# Mutating a minibinder against a DUF3006 domain-containing protein

The target is a DUF3006 domain-containing protein from Eubacteriales.

Target sequence: MKYAIDRFEEDIAVLQDDDGNCTDVKRALLPEDVRQGDVLIYENQKWRHDAQETSDRRKKVLSLQERILKKKK

Starting binder: SLRERVALKRRIYKVLKSLGFDVISAEGSKILLAEKPDDDDVMVIVSEDGRSVEVINNPDVYYLLRKYFPDVEVIEIVN

This is the structural model for those sequences.
Amino acid sequence: MKYAIDRFEEDIAVLQDDDGNCTDVKRALLPEDVRQGDVLIYENQKWRHDAQETSDRRKKVLSLQERILKKKK
Amino acid sequence: SLRERVALKRRIYKVLKSLGFDVISAEGSKILLAEKPDDDDVMVIVSEDGRSVEVINNPDVYYLLRKYFPDVEVIEIVN
Repeated sequence: MKYAIDRFEEDIAVLQDDDGNCTDVKRALLPEDVRQGDVLIYENQKWRHDAQETSDRRKKVLSLQERILKKKK
Repeated sequence: SLRERVALKRRIYKVLKSLGFDVISAEGSKILLAEKPDDDDVMVIVSEDGRSVEVINNPDVYYLLRKYFPDVEVIEIVN
């Protein structure tokens, strides 16, 4: 199951799944250099950064913003 | 407040999903981006105080959010 980091609140990372549900995870349990917008996978009782999905998600965000802001009526 | 903004963003996220959009949360808890086949893409920007939202590029979503959130100031951005 894939999760994206929505934000940090002190020592807690707030993760969001594809359905919009949020889950709080201690930052200490996450890979050291994770940041807002990174995609994580929970496997074998460990959190792992999914760099490919992170890149794909960020590309989609930029593409949608560009299409919406550049659209003419 | 941040708590009100996050709660409102989550509620709007679920409304957009129920309408058939693929939805992405961006800029922390501030922006929702959504797309679906044969409809206009939409950007929703949630204010810091959680009492207003701006809807860009999809008038039908603008009207629906006004209906679903009568206590929220819903603003249509026309460019």

All structures and effects described here are computational predictions, not measurements.

## Round 1: L33Y

The L33Y variant brings no predicted gain or loss, so the starting design stays. L33, in the binder's second strand, rests against target helix residues V61, L64 and Q65. Tyrosine keeps these contacts and adds a hydrogen bond to Q65, but binder S25 loses its backbone hydrogen bond to target R57, and binder M43 loses touch with Q65. The changes may cancel.

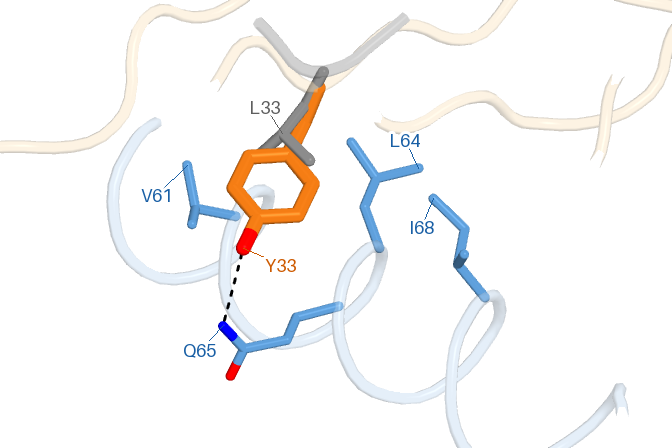
L33Y with target V61, L64, Q65 and I68; close-ups show the old side chain in gray, the new in orange and target residues in blue. Dashes in these pictures mark polar contacts in a single prediction; some don't hold up in repeat predictions, and the text doesn't count them.

## Round 2: G28A/I31L

Variant G28A/I31L shows no change in predicted affinity and is set aside. Loop residue G28 only grazes target D6 and Q36, and alanine adds a faint contact with R7. In the second strand, isoleucine and leucine alike just reach target Q65.

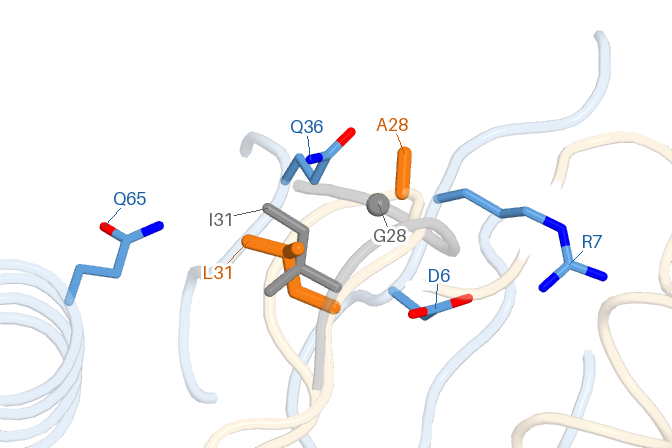
G28A/I31L with target D6, R7, Q36 and Q65.

## Round 3: A34L

Against the best design so far, A34L is predicted to bind worse. A34, in the second strand, lightly brushes target L64. With leucine the complex cannot be modelled reliably, so the contacts offer no explanation, though the larger side chain may lack room.

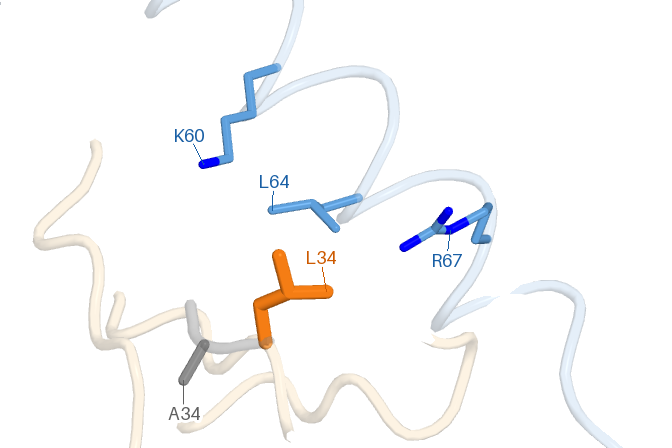
A34L with target K60, L64 and R67.

## Round 4: Y13R/G28S

The Y13R/G28S variant is dropped, with weaker predicted binding. Y13, in the binder's first helix, lies against target loop residue D19 and neighboring G20, and hydrogen bonds to the D18 backbone. Arginine keeps the bond and the D19 contact but loses G20, while S28 makes no consistent contact. Binder K9, K14 and I24 also lose their links to target D6, N21 and V61, respectively. Either mutation could be responsible.

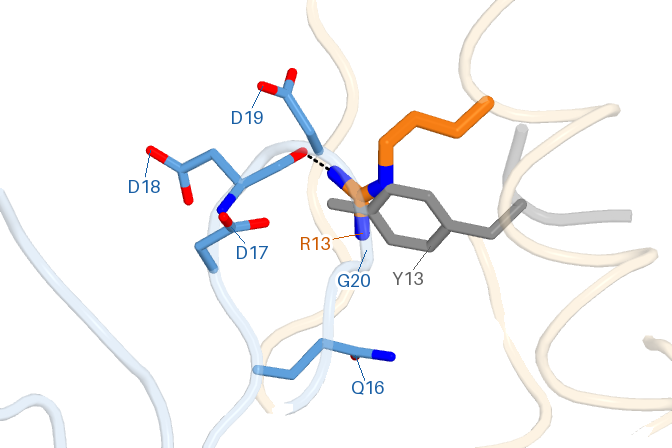
Y13R with target Q16, D17, D18, D19 and G20.

## Round 5: L2M/K17H

For L2M/K17H, computed affinity is about the same, and neither mutation is kept. Both lie in the first helix. Position 2 has no lasting target contact as leucine or methionine. K17 skims target D18, and histidine skims D18 and D19, leaving the interface little changed.

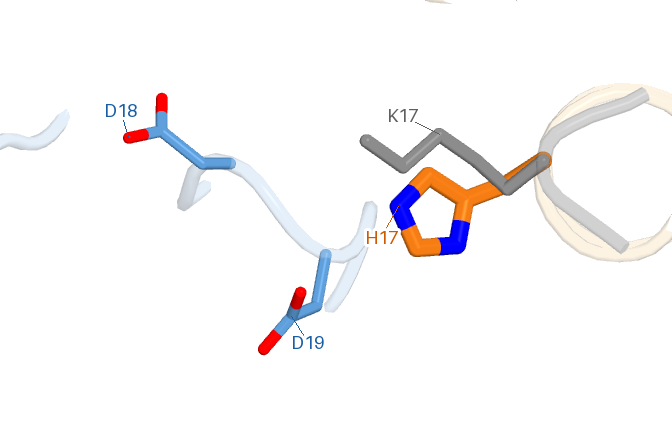
K17H with target D18 and D19.

## Round 6: K17Y/V42F

The modelled binding of K17Y/V42F is worse than that of the best design so far. K17 and third-strand V42 have only glancing contacts, with target D18 and I68 respectively. The variant yields no trustworthy binding arrangement. A bulky ring may fit poorly at either site, but the two cannot be separated.

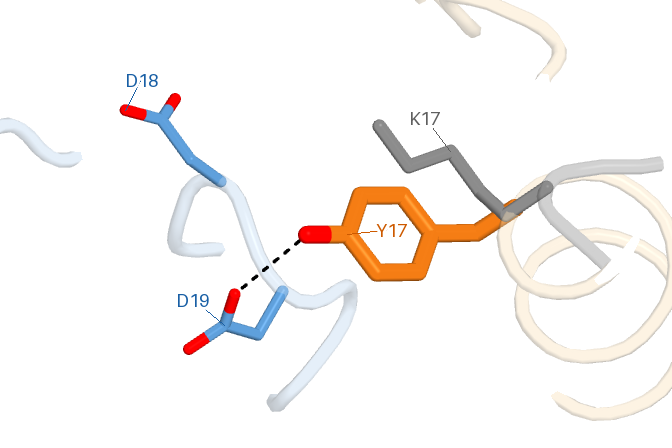
K17Y with target D18 and D19.

## Round 7: L33W/E35Q

The L33W/E35Q variant is predicted to bind far worse and is dropped. Binder E35, in the second strand with L33, forms salt bridges with target K60 and R67 and touches L64. Glutamine removes that negative charge, while tryptophan adds bulk against the target helix. Both are plausible causes, since tolerating tyrosine at 33 need not mean tolerating tryptophan, but there is no reliable model to distinguish them.

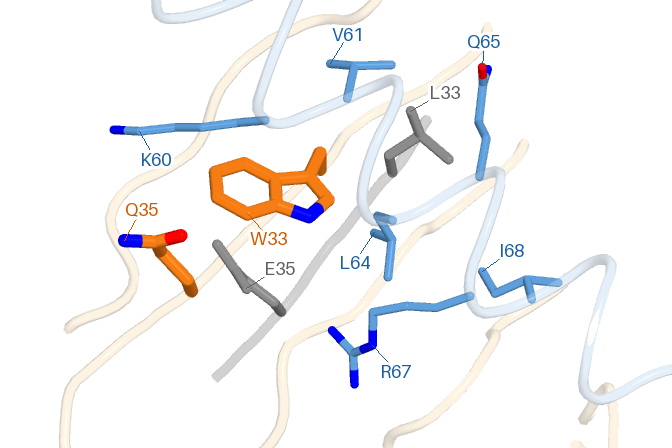
L33W/E35Q with target K60, V61, L64, Q65, R67 and I68.

## Round 8: M43I

Variant M43I shows a large loss in predicted affinity. M43 reaches from the third strand to target Q65, I68 and L69, and with isoleucine the binder's placement becomes uncertain. Both residues are hydrophobic, so shape probably matters: methionine is long and flexible, whereas isoleucine is shorter and branches near the backbone.

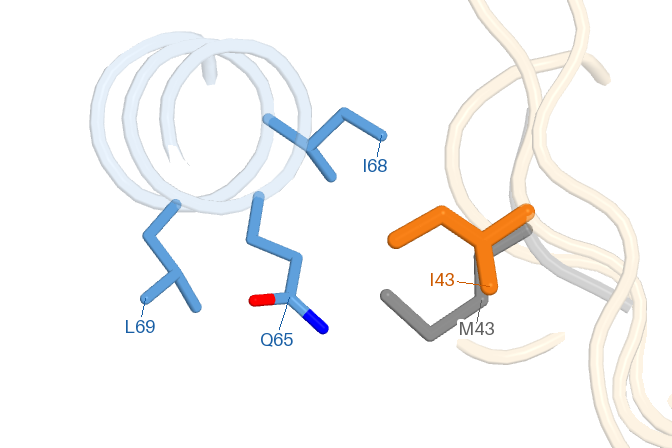
M43I with target Q65, I68 and L69.

## Round 9: R10P

R10P is predicted to bind about as well as the best design so far, which stays. R10, in the first helix, grazes target G20 and N21. Proline meets target C22 instead, and binder S25 loses its backbone bond to target R57. Proline usually strains a helix, so this tolerance deserves caution.

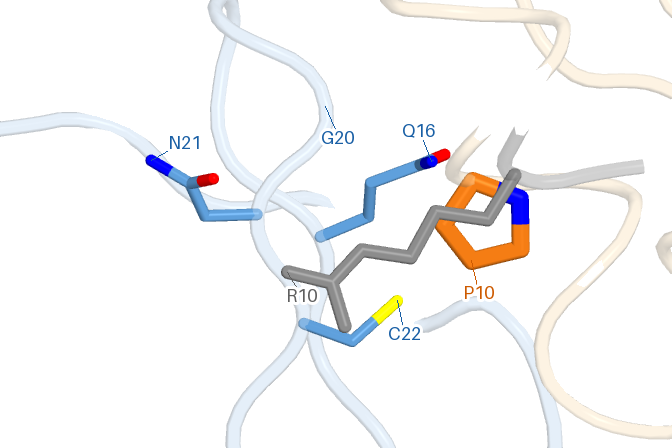
R10P with target Q16, G20, N21 and C22.

## Round 10: Y13F/A26V

The Y13F/A26V variant has better predicted binding and becomes the best design so far. Phenylalanine gives up the hydrogen bond to the target D18 backbone but lies against D18, D19 and G20, suggesting that the ring matters more than the hydroxyl. V26, in the first strand, only brushes target V61, as alanine did. Binder E27 gains contacts with target D6, Q36 and G37, while binder K9 loses its salt bridge to D6. Neither mutation can be credited alone.

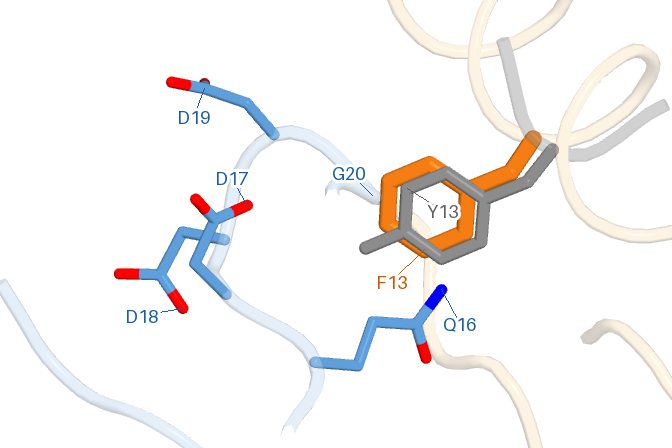
Y13F with target Q16, D17, D18, D19 and G20.

## Round 11: I24Q

Variant I24Q loses predicted affinity. In the first strand, glutamine touches target K60 and V61 just as isoleucine does, but a polar amide probably suits valine and the lysine's carbon chain less well. Binder S25 and E27 both lose their bonds to target R57, and binder E35 loses packing against K60. Binder R10 gains a contact with target G20, apparently too little to compensate.

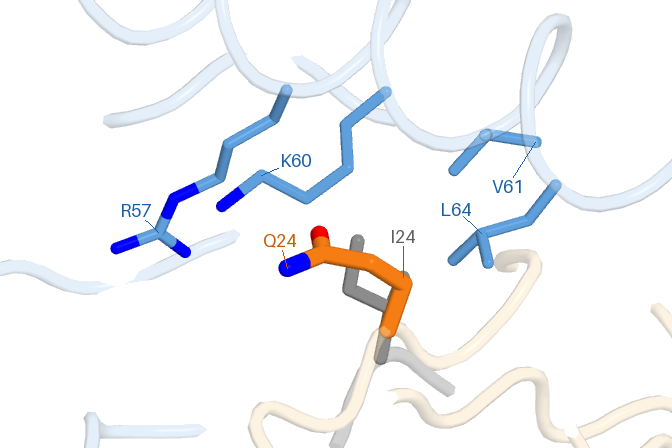
I24Q with target R57, K60, V61 and L64.

## Round 12: F13R/R51N

Compared with the best design so far, F13R/R51N is expected to bind worse. R13 hydrogen bonds to the target D18 backbone but gives up the ring's contacts with D19 and G20. Binder K14 and E27 also lose target N21 and Q36, respectively. Loop position 51 has no stable target contact before or after. Arginine at 13 has now appeared in two poorer variants, which suggests a preference for a ring despite the nearby acidic residues, although neither round isolates it.

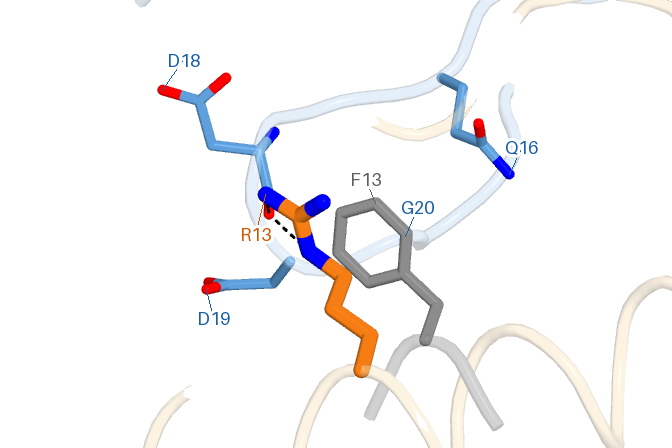
F13R with target Q16, D18, D19 and G20.

## Round 13: E27W

The E27W variant is predicted to bind worse and is dropped. Loop residue E27 touches target D6, Q36 and G37 and forms a salt bridge with R57. Tryptophan spreads across A4, I5, D6, G37 and R57, hydrogen bonds to Q16 and makes a backbone bond with Q36. However, the salt bridge disappears, along with binder S25's bond to R57 and binder E35's packing against K60. The wider contact apparently cannot repay these losses.

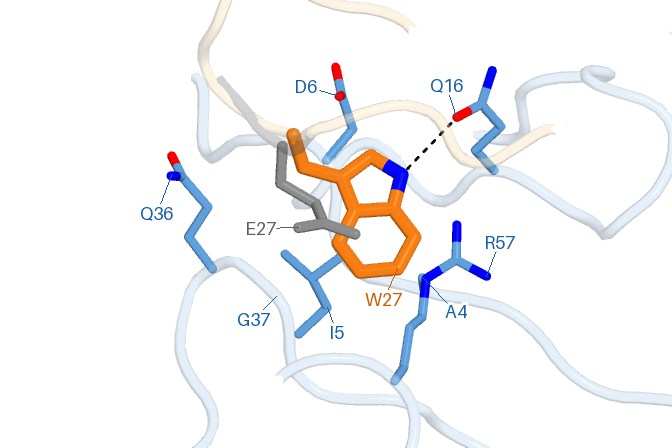
E27W with target A4, I5, D6, Q16, Q36, G37 and R57.

## Round 14: L2E/E27Y

Variant L2E/E27Y has lower computed affinity. Binder E2 forms a salt bridge with target R7, which leucine only grazed. Y27 touches target A4, D6, Q16, G37 and R57, and trades the R57 salt bridge for a hydrogen bond. As with tryptophan, losing the charge at 27 may be the cost, though L2E could contribute.

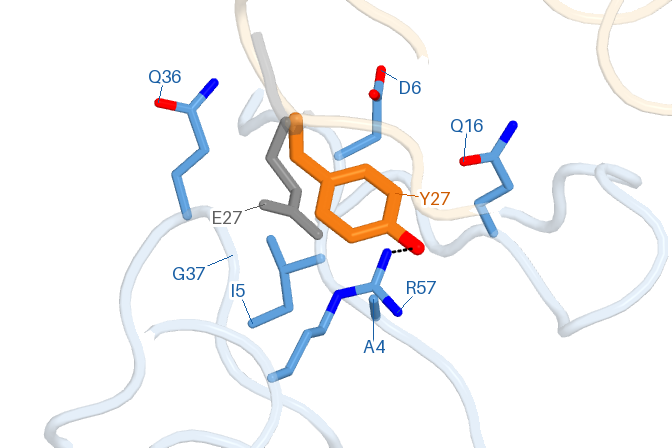
E27Y with target A4, I5, D6, Q16, Q36, G37 and R57.

## Round 15: D41S

D41S is predicted to bind better than the best design so far and replaces it. D41, in the third strand, touches target L64 and I68 and forms a salt bridge with R67. Serine keeps only I68 of these and adds a backbone hydrogen bond to target K71. Binder R10, K14 and N57 gain hydrogen bonds to target N21, the D19 backbone and the I68 backbone, respectively, while binder E35 and I56 lose some packing. A small, uncharged residue beside hydrophobic I68 may let the whole binder settle better.

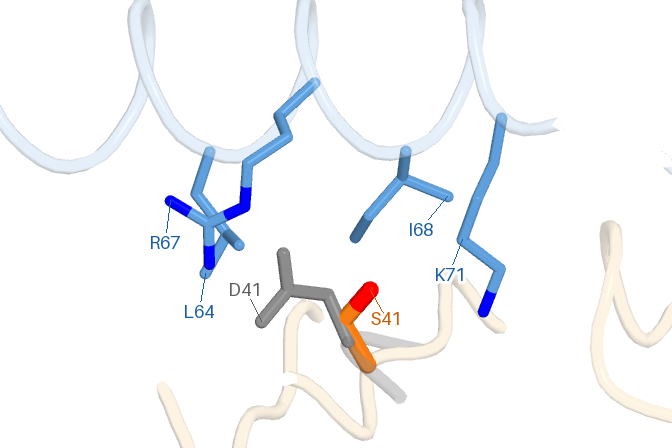
D41S with target L64, R67, I68 and K71.

## Round 16: L2W

The L2W variant is dropped, as its predicted binding is worse. L2 skims target R7 and E9, whereas tryptophan lies against R7. Binder R5 now sits near R7 too, and repulsion between the two positive charges may offset the new contact.

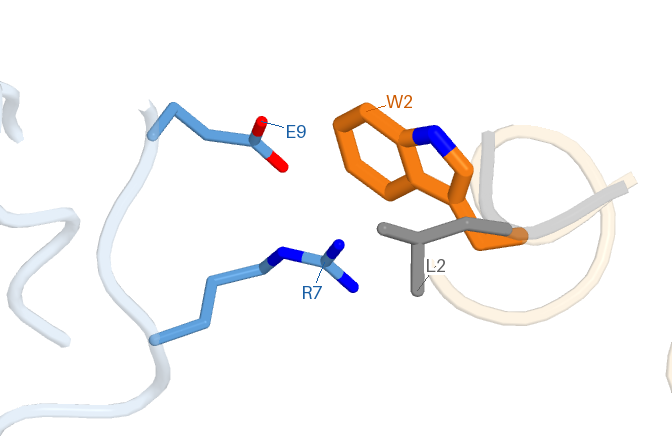
L2W with target R7 and E9.

## Round 17: K9R/S29P

Variant K9R/S29P shows a large gain in predicted affinity and is kept. K9, in the first helix, has had no consistent target contact. Arginine restores the salt bridge to target D6, despite lying near positively charged R7. Loop residue S29 also lacked stable contacts, and proline just reaches D6 and R7, perhaps stiffening the loop. Binder V26 now sits firmly against target V61, while binder E27 loses contacts with target A4, I5 and D6. The gain belongs to the pair.

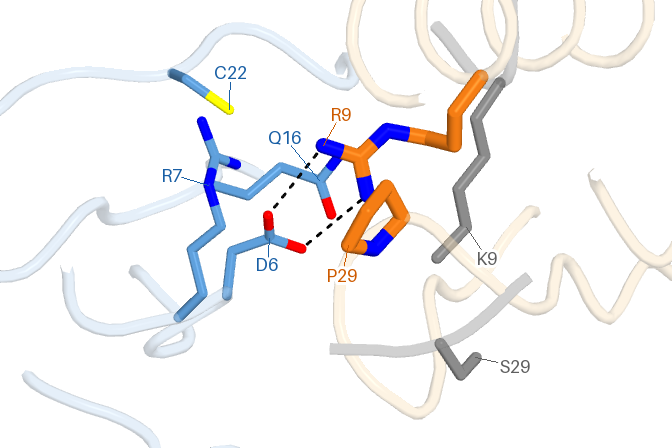
K9R/S29P with target D6, R7, Q16 and C22.

## The final design

The best design overall carries K9R/Y13F/A26V/S29P/D41S. Its interface is modelled with confidence, and it is predicted to bind far better than the starting design.

Final binder: SLRERVALRRRIFKVLKSLGFDVISVEGPKILLAEKPDDDSVMVIVSEDGRSVEVINNPDVYYLLRKYFPDVEVIEIVN

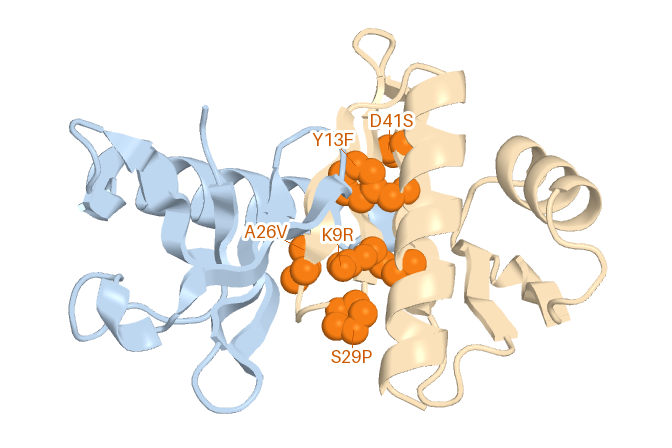
The final complex, with the target in pale blue, the binder in pale orange and side chains that differ from the start as orange spheres.

## What this target wants from a binder

Along the target helix, the predictions favor nonpolar binder side chains of suitable shape: I24 and V26 against V61, leucine or tyrosine at 33 against V61, L64 and Q65, and methionine at 43 against Q65, I68 and L69. Acidic binder residues E35 and D39 meet the helix's positive charges, E35 pairing with K60 and R67 and D39 with R67. Position 41, beside target I68, does better with serine than aspartate.

On the binder's first helix, the favored design has arginine at 9 for target D6, an aromatic ring at 13 over D19 and G20, and R10, K14 and K17 hydrogen bonding along target D18 to N21. In the binder's loop, it keeps glutamate at 27 and has proline at 29. Evidence for R9, F13, V26 and P29 comes only from paired mutations.

The predictions disfavor glutamine at binder position 24, isoleucine at 43, leucine at 34, tryptophan at 2 and large rings at 27. Arginine at 13 and the pairs L33W/E35Q and K17Y/V42F are also best avoided, though individual blame is uncertain. Extra contacts alone do not ensure better predicted binding, especially when they displace existing ones.